# Side-chain replacements in a minibinder against a manganese transport regulator

This site on the manganese transport regulator from Oscillospiraceae mixes aliphatic and aromatic side chains with amides and charged groups. A binder must cover the greasy surface without leaving its polar neighbors short of hydrogen-bond partners.

Target sequence: MGGGEKFFTFNGSEYRGEYGLTASQEDYLEMICRNCPQSGSVRLGVLARKINVSESSASKMVHKLSETGLVTFEKYGTIYLTKRGRGIGEYLIFRHDVIESLLCRMNSSESELRQTELIEHFLDRRTVENISRFLEIHR

Starting binder, 78 residues: SFRRDFIRFLVNQHPFMVQAALALALPDEEARVEVIRAIRRRPGISVDEFERRVREFIERIGLGERLDEVIERLRRQQ

Structure prediction before any mutation:
Amino acid sequence: MGGGEKFFTFNGSEYRGEYGLTASQEDYLEMICRNCPQSGSVRLGVLARKINVSESSASKMVHKLSETGLVTFEKYGTIYLTKRGRGIGEYLIFRHDVIESLLCRMNSSESELRQTELIEHFLDRRTVENISRFLEIHR
Amino acid sequence: SFRRDFIRFLVNQHPFMVQAALALALPDEEARVEVIRAIRRRPGISVDEFERRVREFIERIGLGERLDEVIERLRRQQ
Repeated sequence: MGGGEKFFTFNGSEYRGEYGLTASQEDYLEMICRNCPQSGSVRLGVLARKINVSESSASKMVHKLSETGLVTFEKYGTIYLTKRGRGIGEYLIFRHDVIESLLCRMNSSESELRQTELIEHFLDRRTVENISRFLEIHR
Repeated sequence: SFRRDFIRFLVNQHPFMVQAALALALPDEEARVEVIRAIRRRPGISVDEFERRVREFIERIGLGERLDEVIERLRRQQ
């Protein structure tokens, strides 16, 4: 989910996380990573459907991501993760899972997807790892 | 309890605005109030000062109505 929401700092500039990505860019990279499980790629059309946006919108964002060195955008709409892109994407998946687990535990629910997506972009790695350790202790 | 342990953890671990955002992301209203009460009491700030510090950020992330509800509840408890 996600990919269309924008978040701004108090100064009015668009918020960027630890890796210099906007929230939308993080959502795209995460989704690409979830759909490129190993030696694979993801087709632009598949990605657009997963994120629920037009292929035109997805193409524009993937192009921006390719300029960061995190993905490559190849012929016929094929998207590959670079080594750095996979590393960051795997962290973003971990972050999402940790935050959602916390919220589900706090509220005795099976899913907190919407709330997780609202706040995950503002947490740094140290905080996410601390939460992960807290959850392990309080299984 | 898990909720009490999480509140203690959160107050000690996170930047103030991030603590507020995590609290307001909780779907359960009573949990939101409980956590925010604890967050502001640690540094000993008033409800009004707490709101002043977080309002703009919380509005920008779409949780302003939840902040309104919590602030209203906390003011009634003063």

All structures and outcomes here are computed, so statements about binding describe predicted interface quality without experimental support.

Initially, the binder's first helix lies against target Leu102, Met106 and Phe134, its second against target Ile119 and Leu123, and its fourth against target Phe122 and the loop around target Phe8. Each trial alters the template, the best design so far. Residues belong to the binder unless marked as the target's.

## Trial 1

Replacing Met17 with Arg, Ala21 with Leu and Pro43 with Arg is computed to be strongly favorable. On helix 2, Ala21 only grazes target Ile119, whereas leucine reaches target Ile119, Phe122 and Leu123. Positions 17 and 43 make no lasting contact before or after, so better hydrophobic coverage is the likeliest cause, although it is not tested separately. All three replacements enter the template.

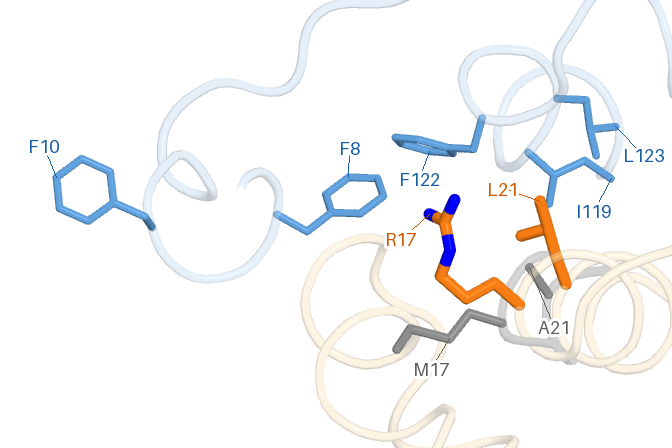
Ala21 to Leu and Met17 to Arg, with old side chains gray, new ones orange, and target residues including Ile119, Phe122 and Leu123 blue. Dashes in these pictures mark polar contacts in a single prediction; the discussion ignores those that don't recur across predictions.

## Trial 2

With Phe16 to Asp, Asp28 to Pro and Arg53 to Asn, the design is far less likely to bind, by the model. Loop residue 28 loses its light touch on target Asn107, while positions 16 and 53 remain out of steady contact. Elsewhere, Arg3 leaves target Met106 and His14 leaves target Thr127, suggesting an indirect disturbance. The template stands.

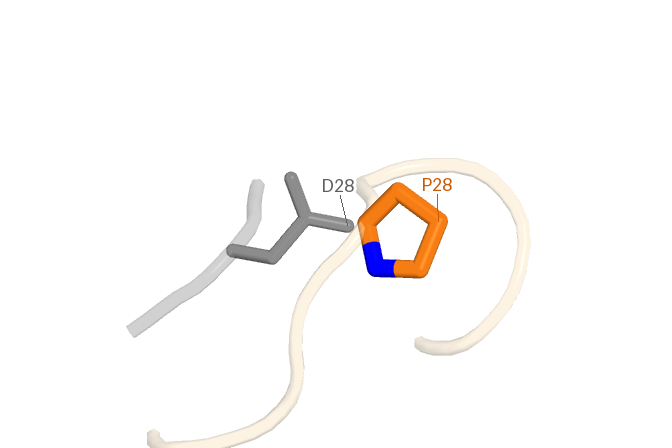
Asp28 to Pro, with the old binder superimposed on the new pose.

## Trial 3

Phe16 to Asp, Val18 to Ala and Pro27 to Ser are together computed to be strongly unfavorable. The binder shifts, and Asp16 lies near target Asp124, where like charges may repel. Ala18 retains the valine's marginal contact with target Leu123 but not target Thr127, and Ser27 gives up the proline's packing against target Asn107. None is kept.

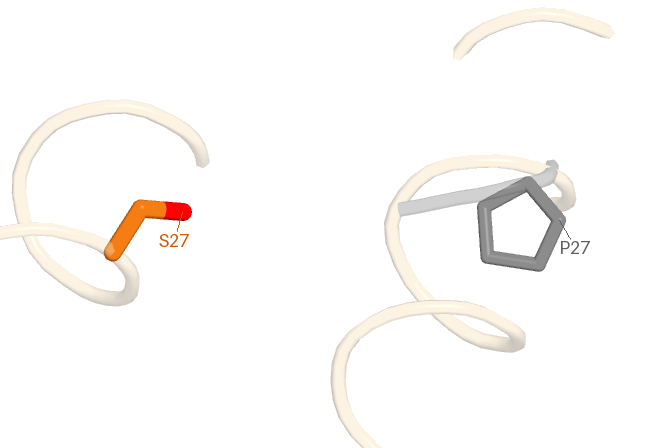
Pro27 to Ser, with the old binder overlaid on the new pose.

## Trial 4

The model makes binding much less likely after Phe6 to Met, His14 to Gln and Leu21 to Gln. Met6 misses target Leu102, which the ring reaches, and Gln14 loosens the contact with target Thr127. Gln21 keeps target Phe122 but loses target Ile119 and Leu123, plausibly because an amide suits these aliphatic partners poorly. The template is unchanged.

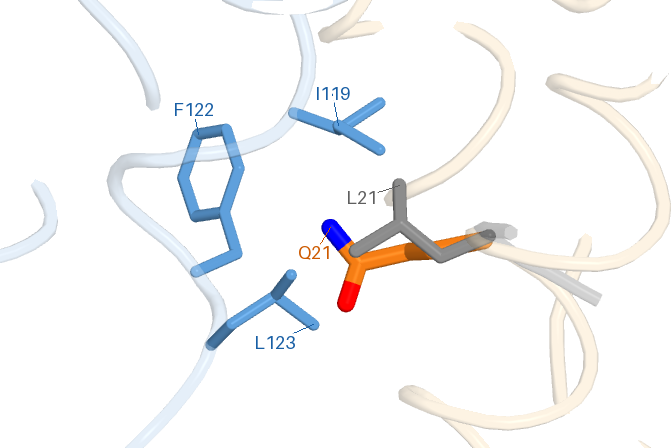
Leu21 to Gln beside target Ile119, Phe122 and Leu123.

## Trial 5

The combination of Phe9 to Asn, Leu26 to Met and Glu56 to His is computed to be highly unfavorable and is dropped. In the template, Phe9 rests against target Asn130, Ile131 and Phe134, and Leu26 against target Met106. A small polar asparagine probably cannot stand in for the ring, but the variant has no reliable placement to confirm this.

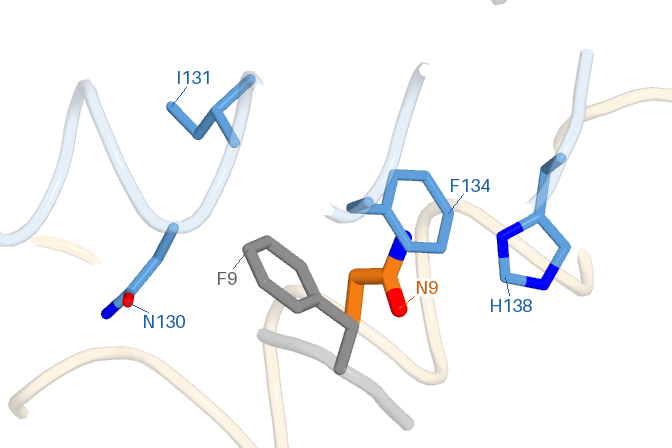
Phe9 to Asn, overlaid on the earlier pose near target Asn130, Ile131 and Phe134.

## Trial 6

Phe2 to Tyr with Ala25 to Val leaves the design far less likely to bind, by the model. Phe2 nestles among target Leu102, Arg105, Met106, Phe134, Leu135 and His138, while Ala25 meets target Ile119. An added hydroxyl or a branched side chain could crowd these sites, though the new pose is too uncertain to tell. Neither is retained.

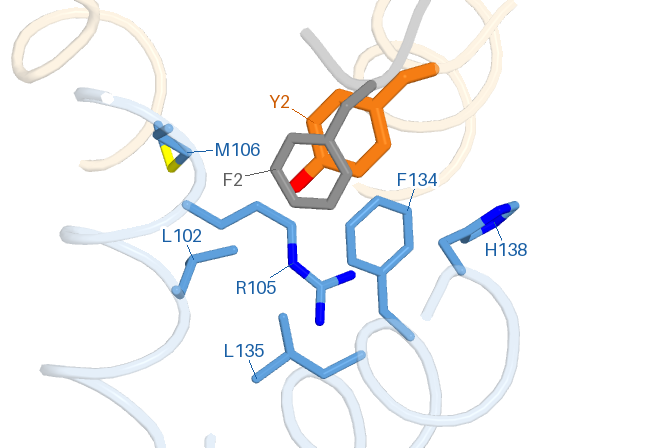
Phe2 to Tyr among target residues including Leu102, Met106 and Phe134.

## Trial 7

Pairing Phe16 to Asp with Pro27 to Ser is computed to be strongly unfavorable, and the template stays. The proline that contacts target Asn107 is gone, and no dependable pose emerges. Because Val18 is intact here, its replacement is not needed for a setback like that in trial 3.

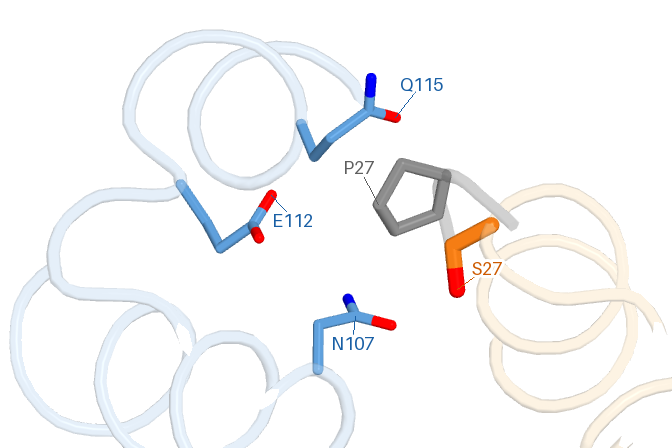
Pro27 to Ser, overlaid on the earlier pose near target Asn107, Glu112 and Gln115.

## Trial 8

After Glu56 to Pro and Phe57 to Ile, binding is less likely, by the model. Pro56 gains contact with target Phe10, and Arg60 hydrogen-bonds to the backbone of target Thr9. However, position 57 no longer brushes target Phe122, and Leu21 loses its packing against target Ile119, Phe122 and Leu123. These losses appear to outweigh the gains, and the pair is discarded.

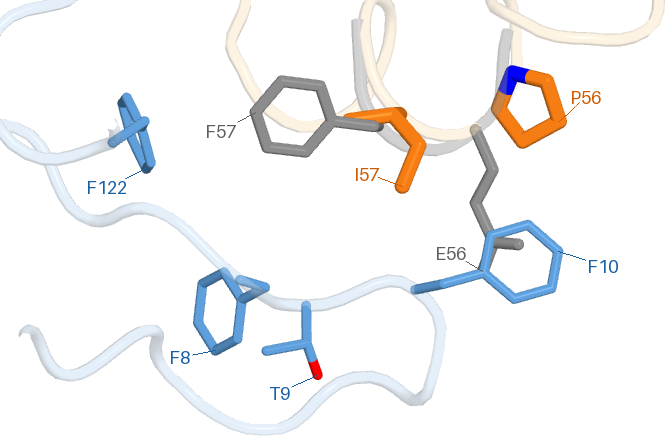
Glu56 to Pro and Phe57 to Ile with target Phe8, Thr9, Phe10 and Phe122.

## Trial 9

Glu56 to Ala, Phe57 to Tyr and Ile61 to Phe, all in helix 4, are computed to be very unfavorable as a set. In the template, Ile61 lies against target Phe122 and Phe57 skims it. Larger side chains may not fit there, but the variant cannot be placed reliably. The template is kept.

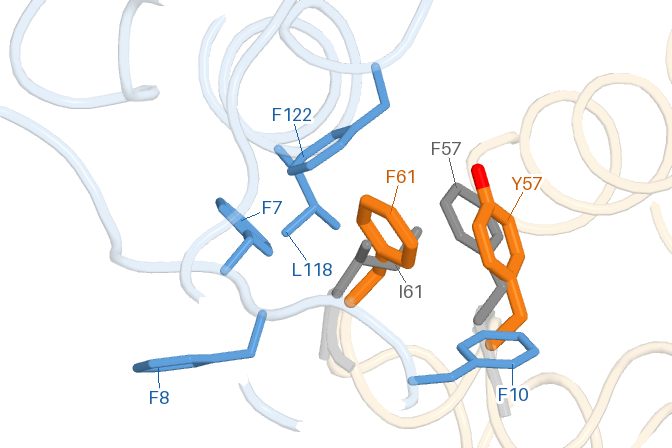
Ile61 to Phe and Phe57 to Tyr near target residues including Phe7, Leu118 and Phe122.

## Trial 10

With Pro27 to Ser and Arg60 to Gln, the design is more likely to bind, by the model. Where proline only packs, Ser27 hydrogen-bonds to target Asn107 and Glu112, and its backbone also bonds to that asparagine. Serine's hydroxyl and free backbone amide plausibly suit this polar edge. Gln60, like the arginine, only brushes the loop around target Thr9. Both replacements join the template, their contributions unseparated.

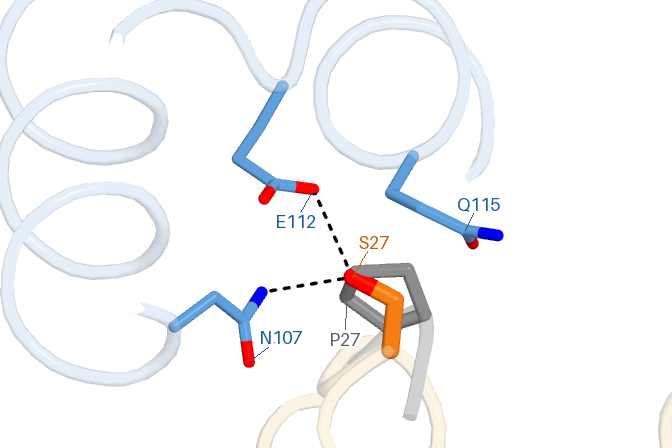
Pro27 to Ser beside target Asn107, Glu112 and Gln115.

## Trial 11

Introducing Phe16 to Asp, Asp28 to Pro and Phe50 to Tyr is computed to be strongly unfavorable. The template's Asp28 now makes a backbone hydrogen bond to target Asn107, which proline could disrupt, while Phe16 and Phe50 have no steady target partner. Without a trustworthy pose, the cause remains open. None is carried forward.

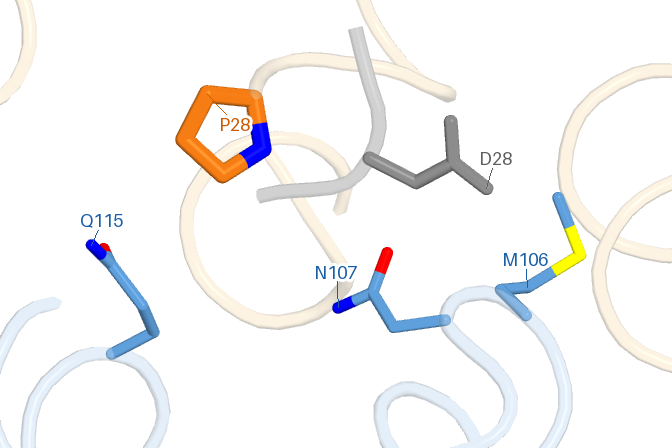
Asp28 to Pro, overlaid on the earlier pose near target Met106, Asn107 and Gln115.

## Trial 12

Arg53 to Asn with Glu56 to Pro makes binding less likely, by the model, and is set aside. Neither position holds the target before or after. Leu21 and Phe57 gain packing, but Val18 leaves target Thr127 and Ser27 loses its bond to target Glu112. Proline may strain helix 4, which would also fit trial 8.

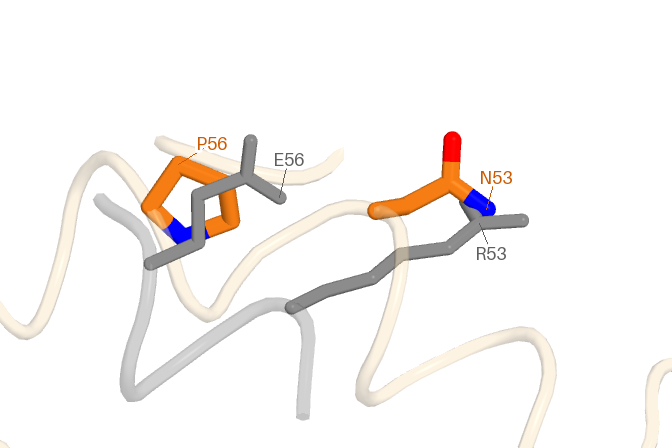
Glu56 to Pro and Arg53 to Asn, with no target residue close enough to draw.

## Trial 13

Phe16 to Asp plus Leu24 to Met is computed to be highly unfavorable. Both helix 2 positions lack steady target contact in either form. Ser27 loses its bond to target Glu112 while Leu21 gains packing against target Leu123, changes that hardly explain so large a decline. The template remains.

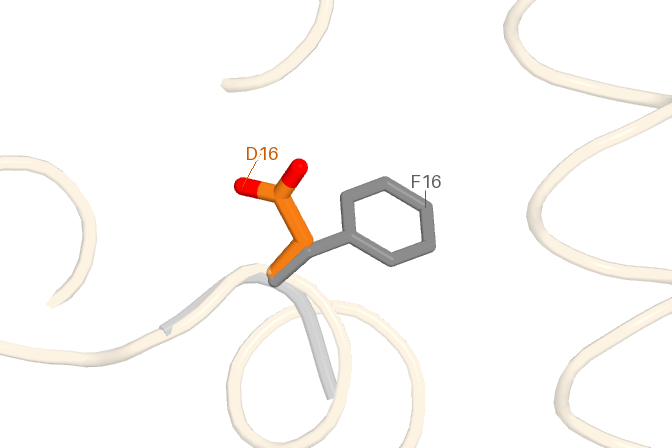
Phe16 to Asp, with no target residue within drawing range.

## Trial 14

A variant carrying Phe6 to Trp, Leu21 to Met and Glu56 to Leu is less likely to bind, by the model. Trp6 adds target Ile131 to the phenylalanine's partners, and Met21 firms up contact with target Ile119 and Phe122. Yet Val18 leaves target Thr127, and Ser27 loses its backbone bond to target Asn107. Added bulk may compromise the fit elsewhere, and the variant is not adopted.

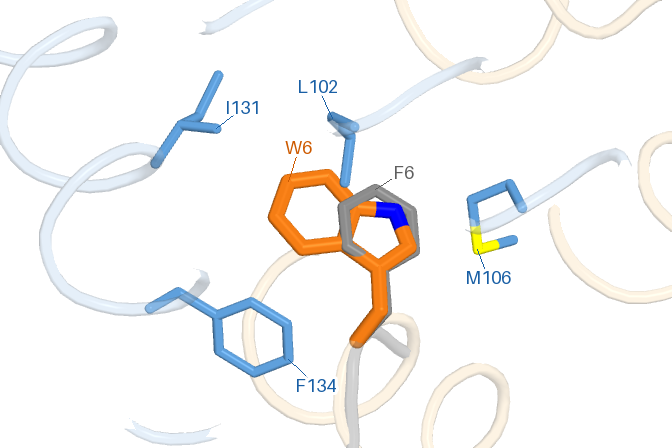
Phe6 to Trp against target Leu102, Met106, Ile131 and Phe134.

## Trial 15

Combining Phe16 to Asp with Ile45 to Leu is computed to be strongly unfavorable, so the template holds. Neither site engages the target, although the bond from Ser27 to target Glu112 again disappears. Every variant containing Asp16 fares much worse, suggesting that Phe16 supports the binder's own fold, but this replacement is never made alone.

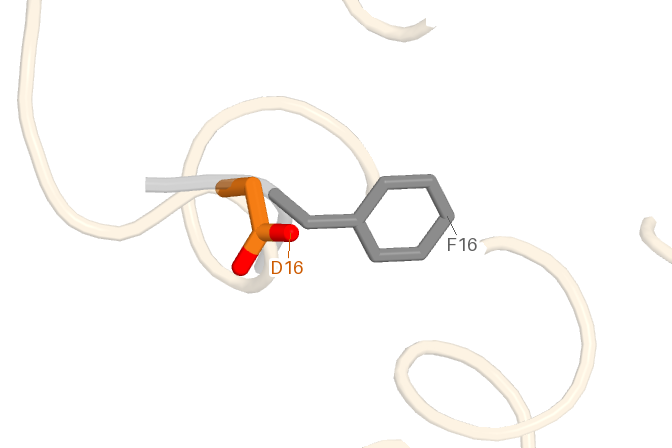
Phe16 to Asp, shown without target residues because none is close enough.

## Trial 16

Arg3 to Ser, His14 to Leu and Leu26 to Phe are jointly computed to be favorable. Ser3 relinquishes target Met106, Leu14 only grazes target Thr127, and Phe26 takes over the leucine's contact with target Met106. Leu22 now meets target Leu102, and the Ala25 backbone bonds to target Asn107 and Gln115, although Phe2 loses some packing. The new ring may reseat the loop, but no replacement can be credited alone. All three are kept.

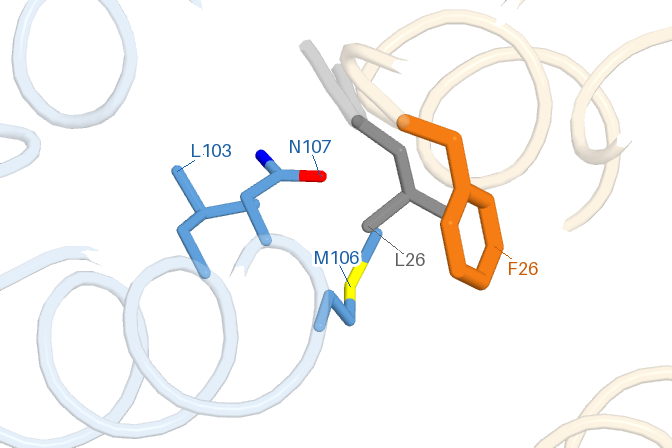
Leu26 to Phe beside target Leu103, Met106 and Asn107.

## Trial 17

Following Phe6 to Leu, Pro15 to Ile and Leu21 to Ile, binding is far less likely, by the model. The changes remove the ring lying against target Leu102, Met106 and Phe134, a loop proline near target Thr127, and the leucine on target Ile119. Hydrophobicity alone seems insufficient, though the uncertain pose leaves the cause unresolved. The template is retained.

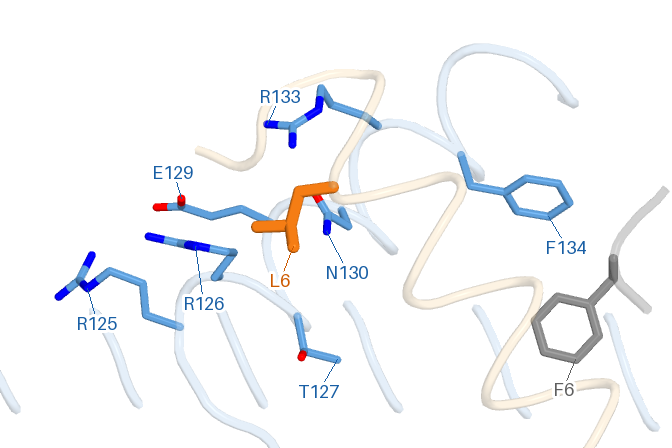
Phe6 to Leu, overlaid on the earlier pose with target residues including Asn130, Arg133 and Phe134.

## What the predictions favor

The best design comes from trial 16 and includes the replacements of trials 1 and 10. By the model, it is far more likely to bind than the starting design, and its interface is confidently predicted.

Final binder: SFSRDFIRFLVNQLPFRVQALLALAFSDEEARVEVIRAIRRRRGISVDEFERRVREFIEQIGLGERLDEVIERLRRQQ

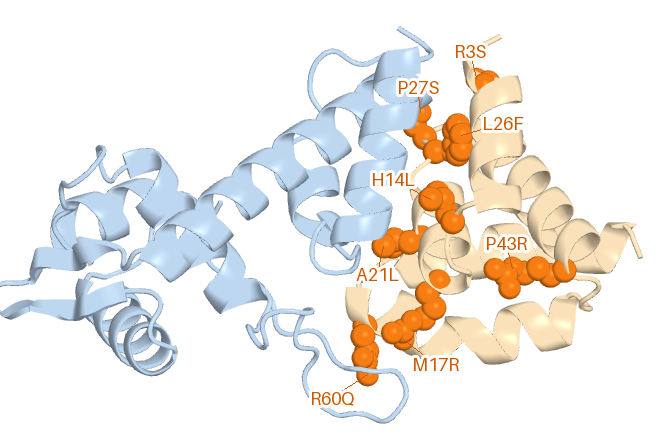
The final complex, with the target pale blue, the binder pale orange and side chains that differ from the start as orange spheres.

The predictions favor phenylalanines at binder positions 2, 6 and 9, surrounding target Phe134 and extending to target Leu102, Met106 and Ile131. On helix 2, aliphatic Val18, Leu21 and Leu22 cover target Leu123, Ile119 and Leu102, respectively. Nonpolar Phe57, Ile61 and Leu63 cover the patch formed by target Leu118 and Phe122. At the polar edge, the preferred arrangement places Phe26 against target Met106, with Ser27 and the Ala25 backbone hydrogen-bonding to target Asn107.

Because the replacements come in groups, the cautions are inferences. The predictions argue against polar side chains at positions 9 and 21, aspartate at 16, proline at 28 or 56, departures from phenylalanine at 6, and extra bulk at 2, 25, 57 or 61.